# Interface mutations in a nanobody designed against a helix-turn-helix regulator

The target was a helix-turn-helix transcriptional regulator from *Lactococcus lactis*.

Target sequence: MPSDLGNLMVMAENIQYYLDQNKINSVKMAEDLNINYTTVRNWIQGRSYPRIDKIEMMANYFGVEKSDLIERHTKKENLTKFSDDLENAIEHAENYSGKPLSSTDKQILRGVIEAYLQNRDGNEE

Starting nanobody, numbered sequentially along the chain: QVQLQESGGGLVQPGGSLRLSCAASGTDIADNGLGWYRQAPGKERELVASIADDGDTEYAESVEGRFTISRDNVKNTLYLQMNSLKPEDTAMYYCRDLDSGSWGQGTQVTVSS

Co-folded model of the target and the binder:
């Protein structure tokens, strides 16, 4: 089974995705996390895989879960569009409040919205 | 040993242009990430522009559209073309090899009438 766990290209694509979403270049991330630039470049190029402590550092840096970096997002194209709309809404709330939501907070918000949408169709019209 | 030497700084009027150079030795810059930083008096050194080993560039928001980072692999030299200069661009400018962490000595850019 080709697992997303440890997949070099899945990790590389996810790191680049979150860099783009946060408008951060790889040089800035390397500096902020005190990680050698060549090491970060190798991750982004799919030449090496970050250790779990580096995955945790990046997850915290981006405000996401470790699984968001480890796991493939491509099979969830419809969920990706819903997730993009949701992430957009969460970013606006963060900007309005001036305080970023933790990765745990974001996970809770996603779960609540998903549960609501799944259950609304149970109502008779 | 990586050595970096900046040149091309000076005094320029607002709206003017300057081109900074950074001559490198002890490394082949074709394979490296490189950056330009600046430090205004009383402020921390900040990244202005970077160029990755694959040629991708990134710029600070304050300089985007006005500054262009480039390199000449034959001359082993990094450049920063600075156009439409503003007084807030006044700073000591440093080049950096992002792989070795080495810094140049810096070159002063002063934008004032």
């Amino acid at each position: 089974m080709p697992s997303d766990l440890g997949n070099l290209m899945v990790m590389a694509e996810n790191i680049q995705y979150y860099l783009d979403q946060n408008k951060i270049n790889s040089v800035k991330m390397a500096e902020d996390l005190n990680i050698n630039y060549t090491t970060v470049r190798n991750w982004i190029q799919g030449r090496s895989y970050p250790r779990i402590d580096k995955i945790e550092m990046m997850a915290n840096y981006f405000g996401v879960e470790k699984s968001d970096l480890i796991e493939r997002h491509t099979k969830k194209e419809n969920l990706t569009k819903f997730s993009d709309d949701l992430e957009n809404a969460i970013e606006h709330a963060e900007n309005y409040s001036g305080k970023p939501l933790s990765s745990t907070d974001k996970q809770i918000l996603r779960g609540v919205i998903e549960a609501y949408l799944q259950n609304r169709d149970g109502n008779e019209e | 040993q990586v050595q970096l030497q900046e040149s091309g700084g000076g005094l320029v009027q607002p709206g003017g242009s300057l081109r900074l150079s950074c001559a490198a030795s002890g490394t082949d810059i074709a394979d490296n990430g490189l950056g330009w930083y600046r430090q205004a008096p009383g402020k921390e050194r900040e990244l202005v522009a970077s160029i990755a080993d694959d040629g991708d560039t990134e710029y600070a928001e304050s300089v985007e559209g006005r500054f262009t980072i480039s390199r000449d692999n034959v001359k082993n030299t990094l450049y920063l073309q600075m156009n439409s200069l503003k007084p807030e661009d006044t700073a000591m400018y440093y080049c950096r090899d992002l792989d070795s962490g080495s810094w140049g000595q810096g070159t002063q850019v002063t934008v004032s009438s």

All structures and binding effects described here were predicted computationally, and none was measured.

## CDR3 and CDR1 near target V27 and Y37

The first variant changed L to A at position 98 in the binder's CDR3, where leucine had rested against target V27 and Y37. It scored above the starting design and became the current lead. A98 retained only the Y37 contact, and the binder shifted. In CDR2, S50 gained a hydrogen bond to target N25, A52 settled against that residue, and D53 formed a backbone hydrogen bond with target Y37. Meanwhile, binder L47 left target V27, and binder D99 lost its hydrogen bond to target T38. The smaller side chain probably allowed CDR2 to approach more closely.

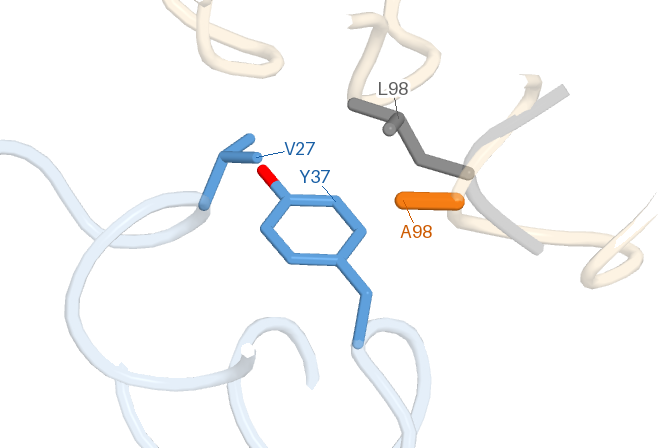
L to A at position 98, with the old side chain in gray, the new one in orange, and target V27 and Y37 in blue. Dashes in these pictures mark polar contacts in a single prediction; the text counts only contacts that most of the models share.

The next variant combined N to R at position 32 in CDR1 with A to L at position 98. N32 had grazed target Y37 and R41, while A98 lay against Y37. The pair gave a predicted loss, and no reliable binding pose emerged. Arginine may have been repelled by target R41, but the restored leucine could also have been responsible.

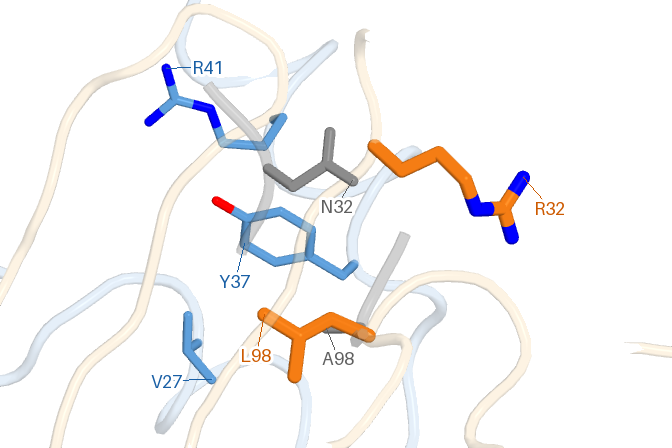
N to R at position 32 and A to L at position 98, with target V27, Y37 and R41.

G to Y at position 33 placed an aromatic ring in CDR1, where glycine had only brushed target V27 and Y37. This variant scored far below the current lead and could not be placed on the target with confidence. Glycine lacks a side chain, and the ring probably had no room so near the target surface.

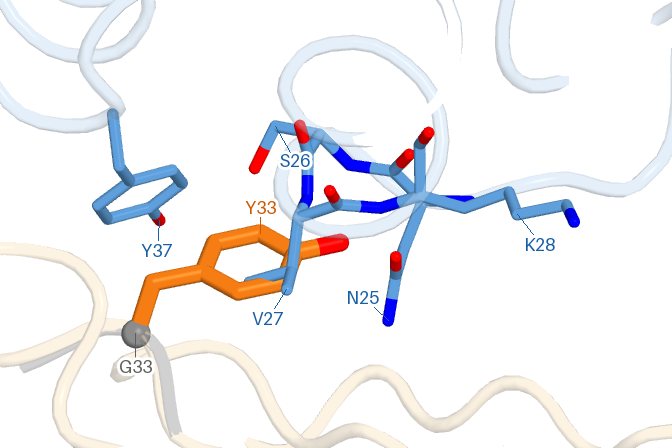
G to Y at position 33, overlaid on the current lead's pose, with target N25, S26, V27, K28 and Y37.

N to G at position 32 removed the amide side chain that lay at the fringe of target Y37 and R41. A large predicted loss followed, with no dependable pose. Such faint contacts did not explain the size of the effect. Asparagine may instead have helped to shape CDR1, which consecutive glycines would make more flexible.

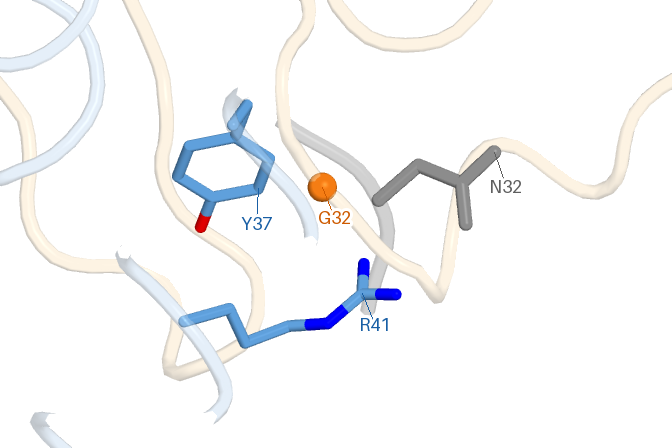
N to G at position 32, beside target Y37 and R41.

A to Y at position 98 replaced the methyl group touching target Y37 with a phenolic side chain. The mutation was predicted to be deleterious. Y98 contacted target V27 and Y37 and formed a hydrogen bond with target E31, but binder R96 lost its salt bridge to E31, and binder D99 lost contact with target T38. The new interactions apparently did not repay the loss of the charge pair and its neighboring contact.

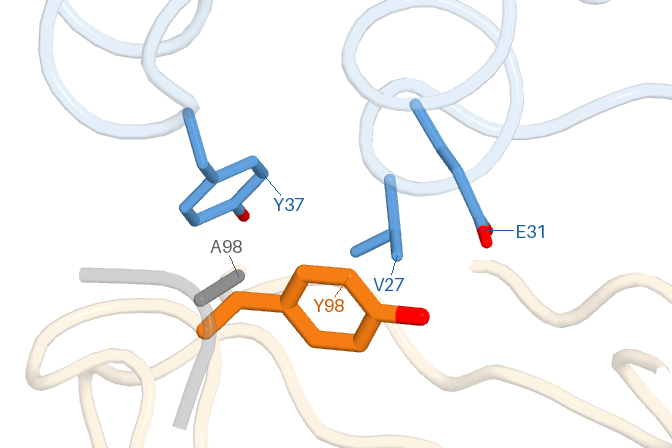
A to Y at position 98, with target V27, E31 and Y37.

G to P at position 33 was then paired with A to V at position 98. The glycine had skimmed target V27 and Y37, and the alanine had met Y37. The variant fell far below the current lead, and its placement was uncertain. Proline restricts the backbone and valine adds bulk close to it, so either could have disturbed the fit.

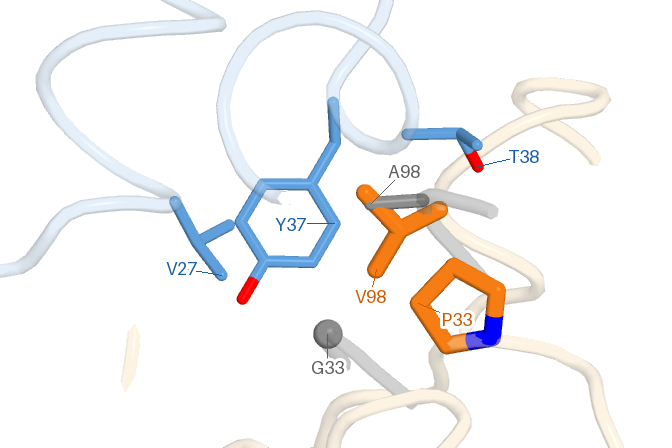
G to P at position 33 and A to V at position 98, with target V27, Y37 and T38.

## Polar side chains of CDR2 and CDR3

S to A at position 50 removed a hydroxyl from a CDR2 residue that hydrogen-bonded to target N25 and lay against V27. The result was a predicted loss. A50 still touched V27 and made a backbone hydrogen bond with N25, but the side-chain bond was gone, as was the contact between binder D99 and target T38. The serine hydroxyl therefore seemed a useful partner for the N25 amide.

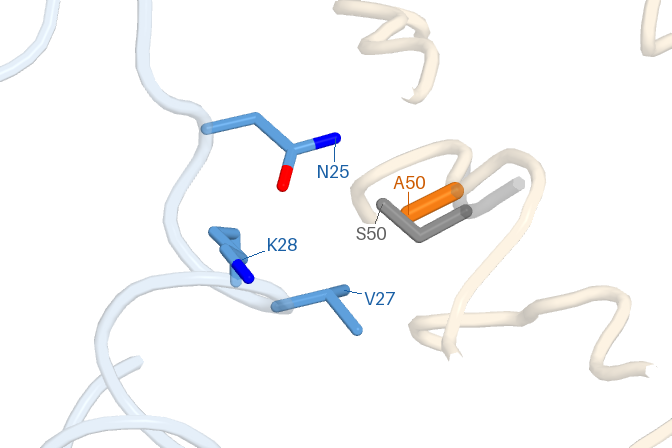
S to A at position 50, with target N25, V27 and K28.

In CDR3, D to L at position 99 replaced an aspartate that contacted target Y37 and T38 and formed a salt bridge with R41. This variant scored below the current lead and yielded no trustworthy pose. Leucine has a similar branched shape but no charge, so losing the pairing with R41 was a plausible cause.

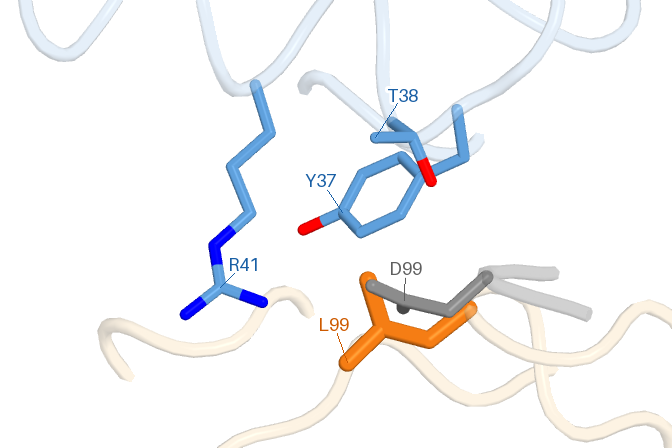
D to L at position 99, with target Y37, T38 and R41.

E to Q at position 58 neutralized a CDR2 side chain lying along target I24, N25 and K28. The mutation was predicted to be beneficial, and it joined A98 in the current lead. Q58 touched the same residues, so the contacts alone did not explain the gain. Despite the nearby positive charge of K28, an amide may have been less costly than a carboxylate to withdraw partly from water.

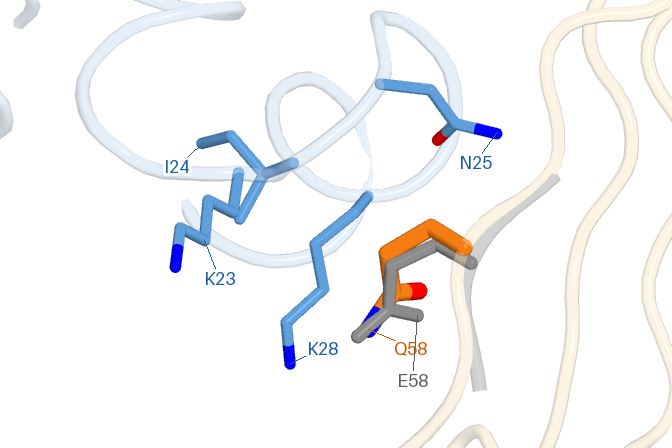
E to Q at position 58, with target K23, I24, N25 and K28.

## The loops facing target I24 to K28 and Y37

G to I at position 33 introduced a branched hydrophobic residue where glycine now lightly touched target V27, Y37 and R41. The predicted loss was large, and no convincing pose was found. Although isoleucine would suit valine and tyrosine chemically, space or backbone geometry seemed to matter more here.

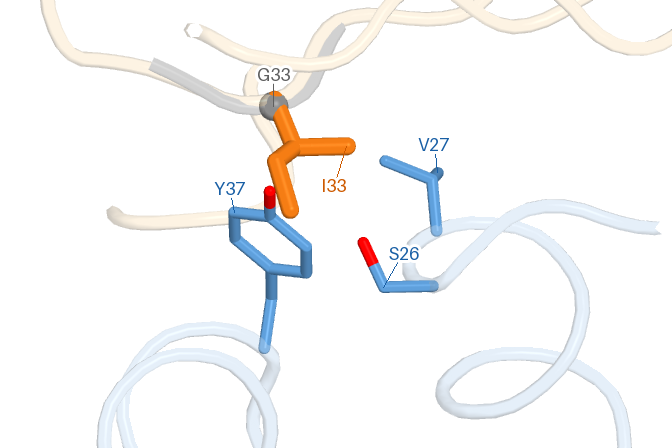
G to I at position 33, overlaid on the current lead's pose, with target S26, V27 and Y37.

G to D at position 33 put a short acidic side chain at the same site of glancing contact with target V27, Y37 and R41. It was predicted to be strongly deleterious, and the binder's position was left unresolved. Any attraction to R41 was apparently too small to offset the cost of replacing glycine.

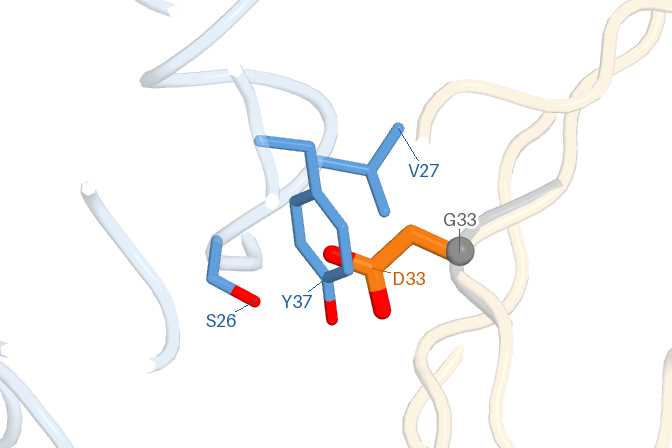
D in place of G at position 33, overlaid on the current lead's pose, with target S26, V27 and Y37.

Two CDR2 mutations came together next, D to Y at position 56 and Q to M at position 58. D56 had lain against target N25, sharing a backbone hydrogen bond with it, close to the like charge of target D20. Q58 had contacted target I24, N25 and K28. The variant scored below the current lead. Both new residues kept those contacts and the charge opposition with D20 disappeared, so the contacts did not account for the loss, and neither mutation could be singled out.

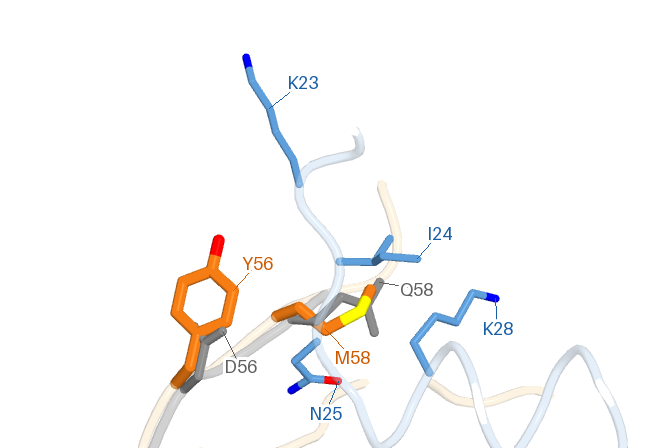
D to Y at position 56 and Q to M at position 58, with target K23, I24, N25 and K28.

G to Q at position 33 added a flexible, neutral side chain where glycine just reached target V27, Y37 and R41. This brought a large predicted loss, without a credible pose. Aromatic, aliphatic, acidic and amide replacements had now behaved alike, suggesting a need for glycine's small size or unusual backbone freedom.

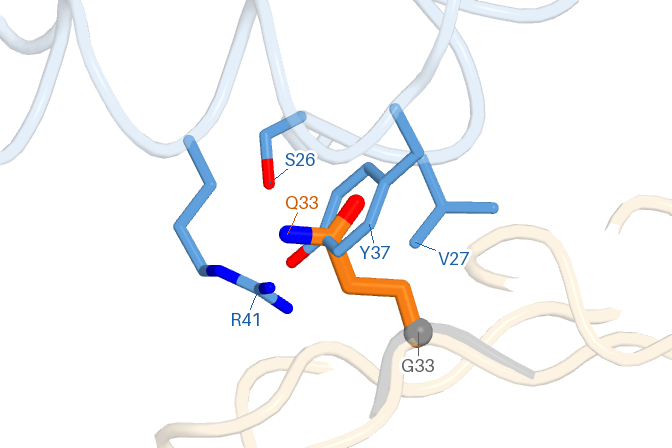
G to Q at position 33, overlaid on the current lead's pose, with target S26, V27, Y37 and R41.

A to I at position 98 enlarged the CDR3 residue adjoining target Y37. The variant scored far below the current lead. I98 reached both target V27 and Y37, as leucine and tyrosine had, so missing contacts were not the explanation. Bulk here probably hindered the seating of the other loops, and isoleucine's branch next to the backbone may have been especially hard to accommodate.

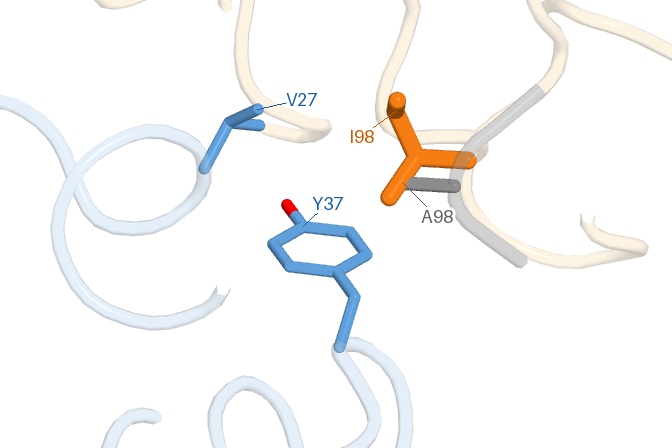
A to I at position 98, with target V27 and Y37.

Another CDR2 variant combined D to S at position 53 with Q to Y at position 58. D53 had made backbone and side-chain hydrogen bonds with target Y37, hydrogen-bonded to Q45 and leaned on R41, while Q58 lay along target I24, N25 and K28. The pair produced a predicted gain, and both mutations entered the current lead. S53 kept the Y37 and R41 interactions but not the bond to Q45, Y58 covered the same residues as glutamine, and binder D56 gained a hydrogen bond to target Q16. The ring may have fitted well against I24 and the aliphatic part of K28, and serine may have eased charge crowding in an acidic loop, but their contributions could not be separated.

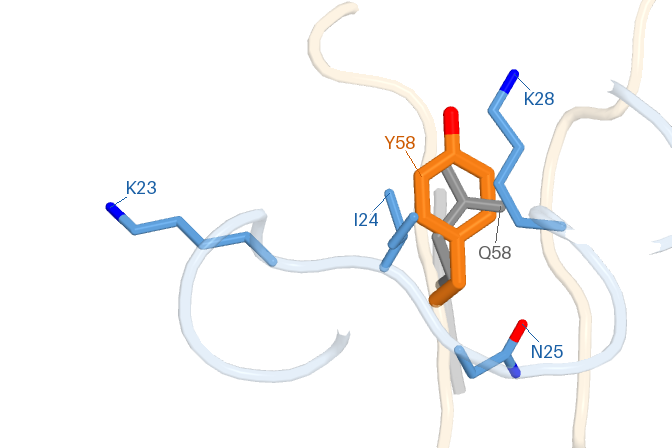
Q to Y at position 58, with target K23, I24, N25 and K28.

G to L at position 33 was combined with A to L at position 98. The glycine had been in marginal contact with target V27 and Y37, and the alanine had sat against Y37. The combination was predicted to be strongly deleterious, and no pose could be assigned reliably. Crowding around V27 and Y37 would be consistent with the earlier results at both positions.

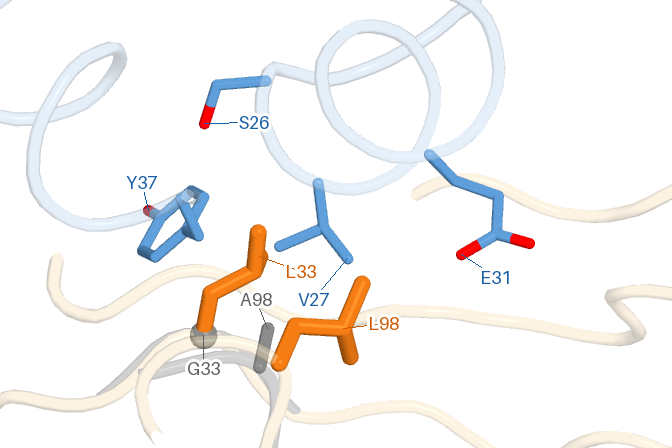
G to L at position 33 and A to L at position 98, overlaid on the current lead's pose, with target S26, V27, E31 and Y37.

## The interface as a whole

The best design carried D to S at position 53, E to Y at position 58 (by way of Q) and L to A at position 98. It scored far above the starting nanobody, and its interface was predicted with confidence.

Final sequence: QVQLQESGGGLVQPGGSLRLSCAASGTDIADNGLGWYRQAPGKERELVASIASDGDTYYAESVEGRFTISRDNVKNTLYLQMNSLKPEDTAMYYCRDADSGSWGQGTQVTVSS

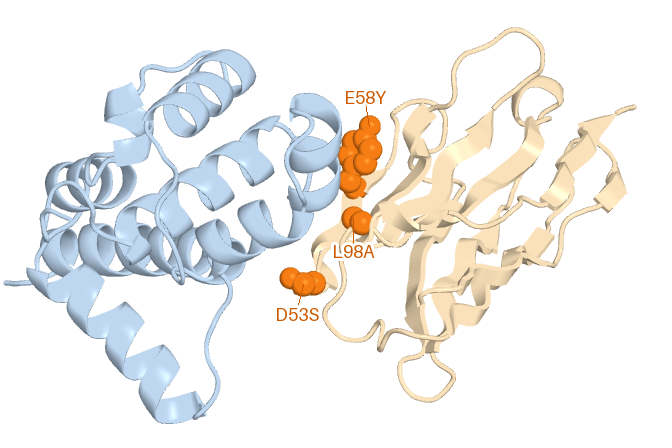
The final complex, with the target in pale blue, the binder in pale orange and the side chains that differ from the start as orange spheres.

The predictions favored a binder that held CDR2 closely around target N25, with a hydroxyl at S50, a snug contact from A52 and backbone hydrogen bonds from S50 and D56. D56 also bonded to target Q16, despite lying near D20. Over target I24, N25 and K28, neutral glutamine was preferred to glutamate at position 58. Tyrosine there did best in combination with S53, a small polar partner for target Y37.

Charged residues in CDR3 complemented the target, R96 pairing with target E31 and D99 with target R41. The binder's own framework Y37 also hydrogen-bonded to E31, binder D31 made a backbone hydrogen bond with R41, and binder L47 rested on target K28. Of these binder positions, only 99 was varied, and its acid was preferred to leucine.

Opposite target V27 and Y37, the predictions favored very small residues, glycine at position 33 and alanine at position 98, with asparagine retained at position 32. They argued against replacing G33, against stripping the polar groups from S50 or D99, and against enlarging A98, even when the larger side chain touched more of the target.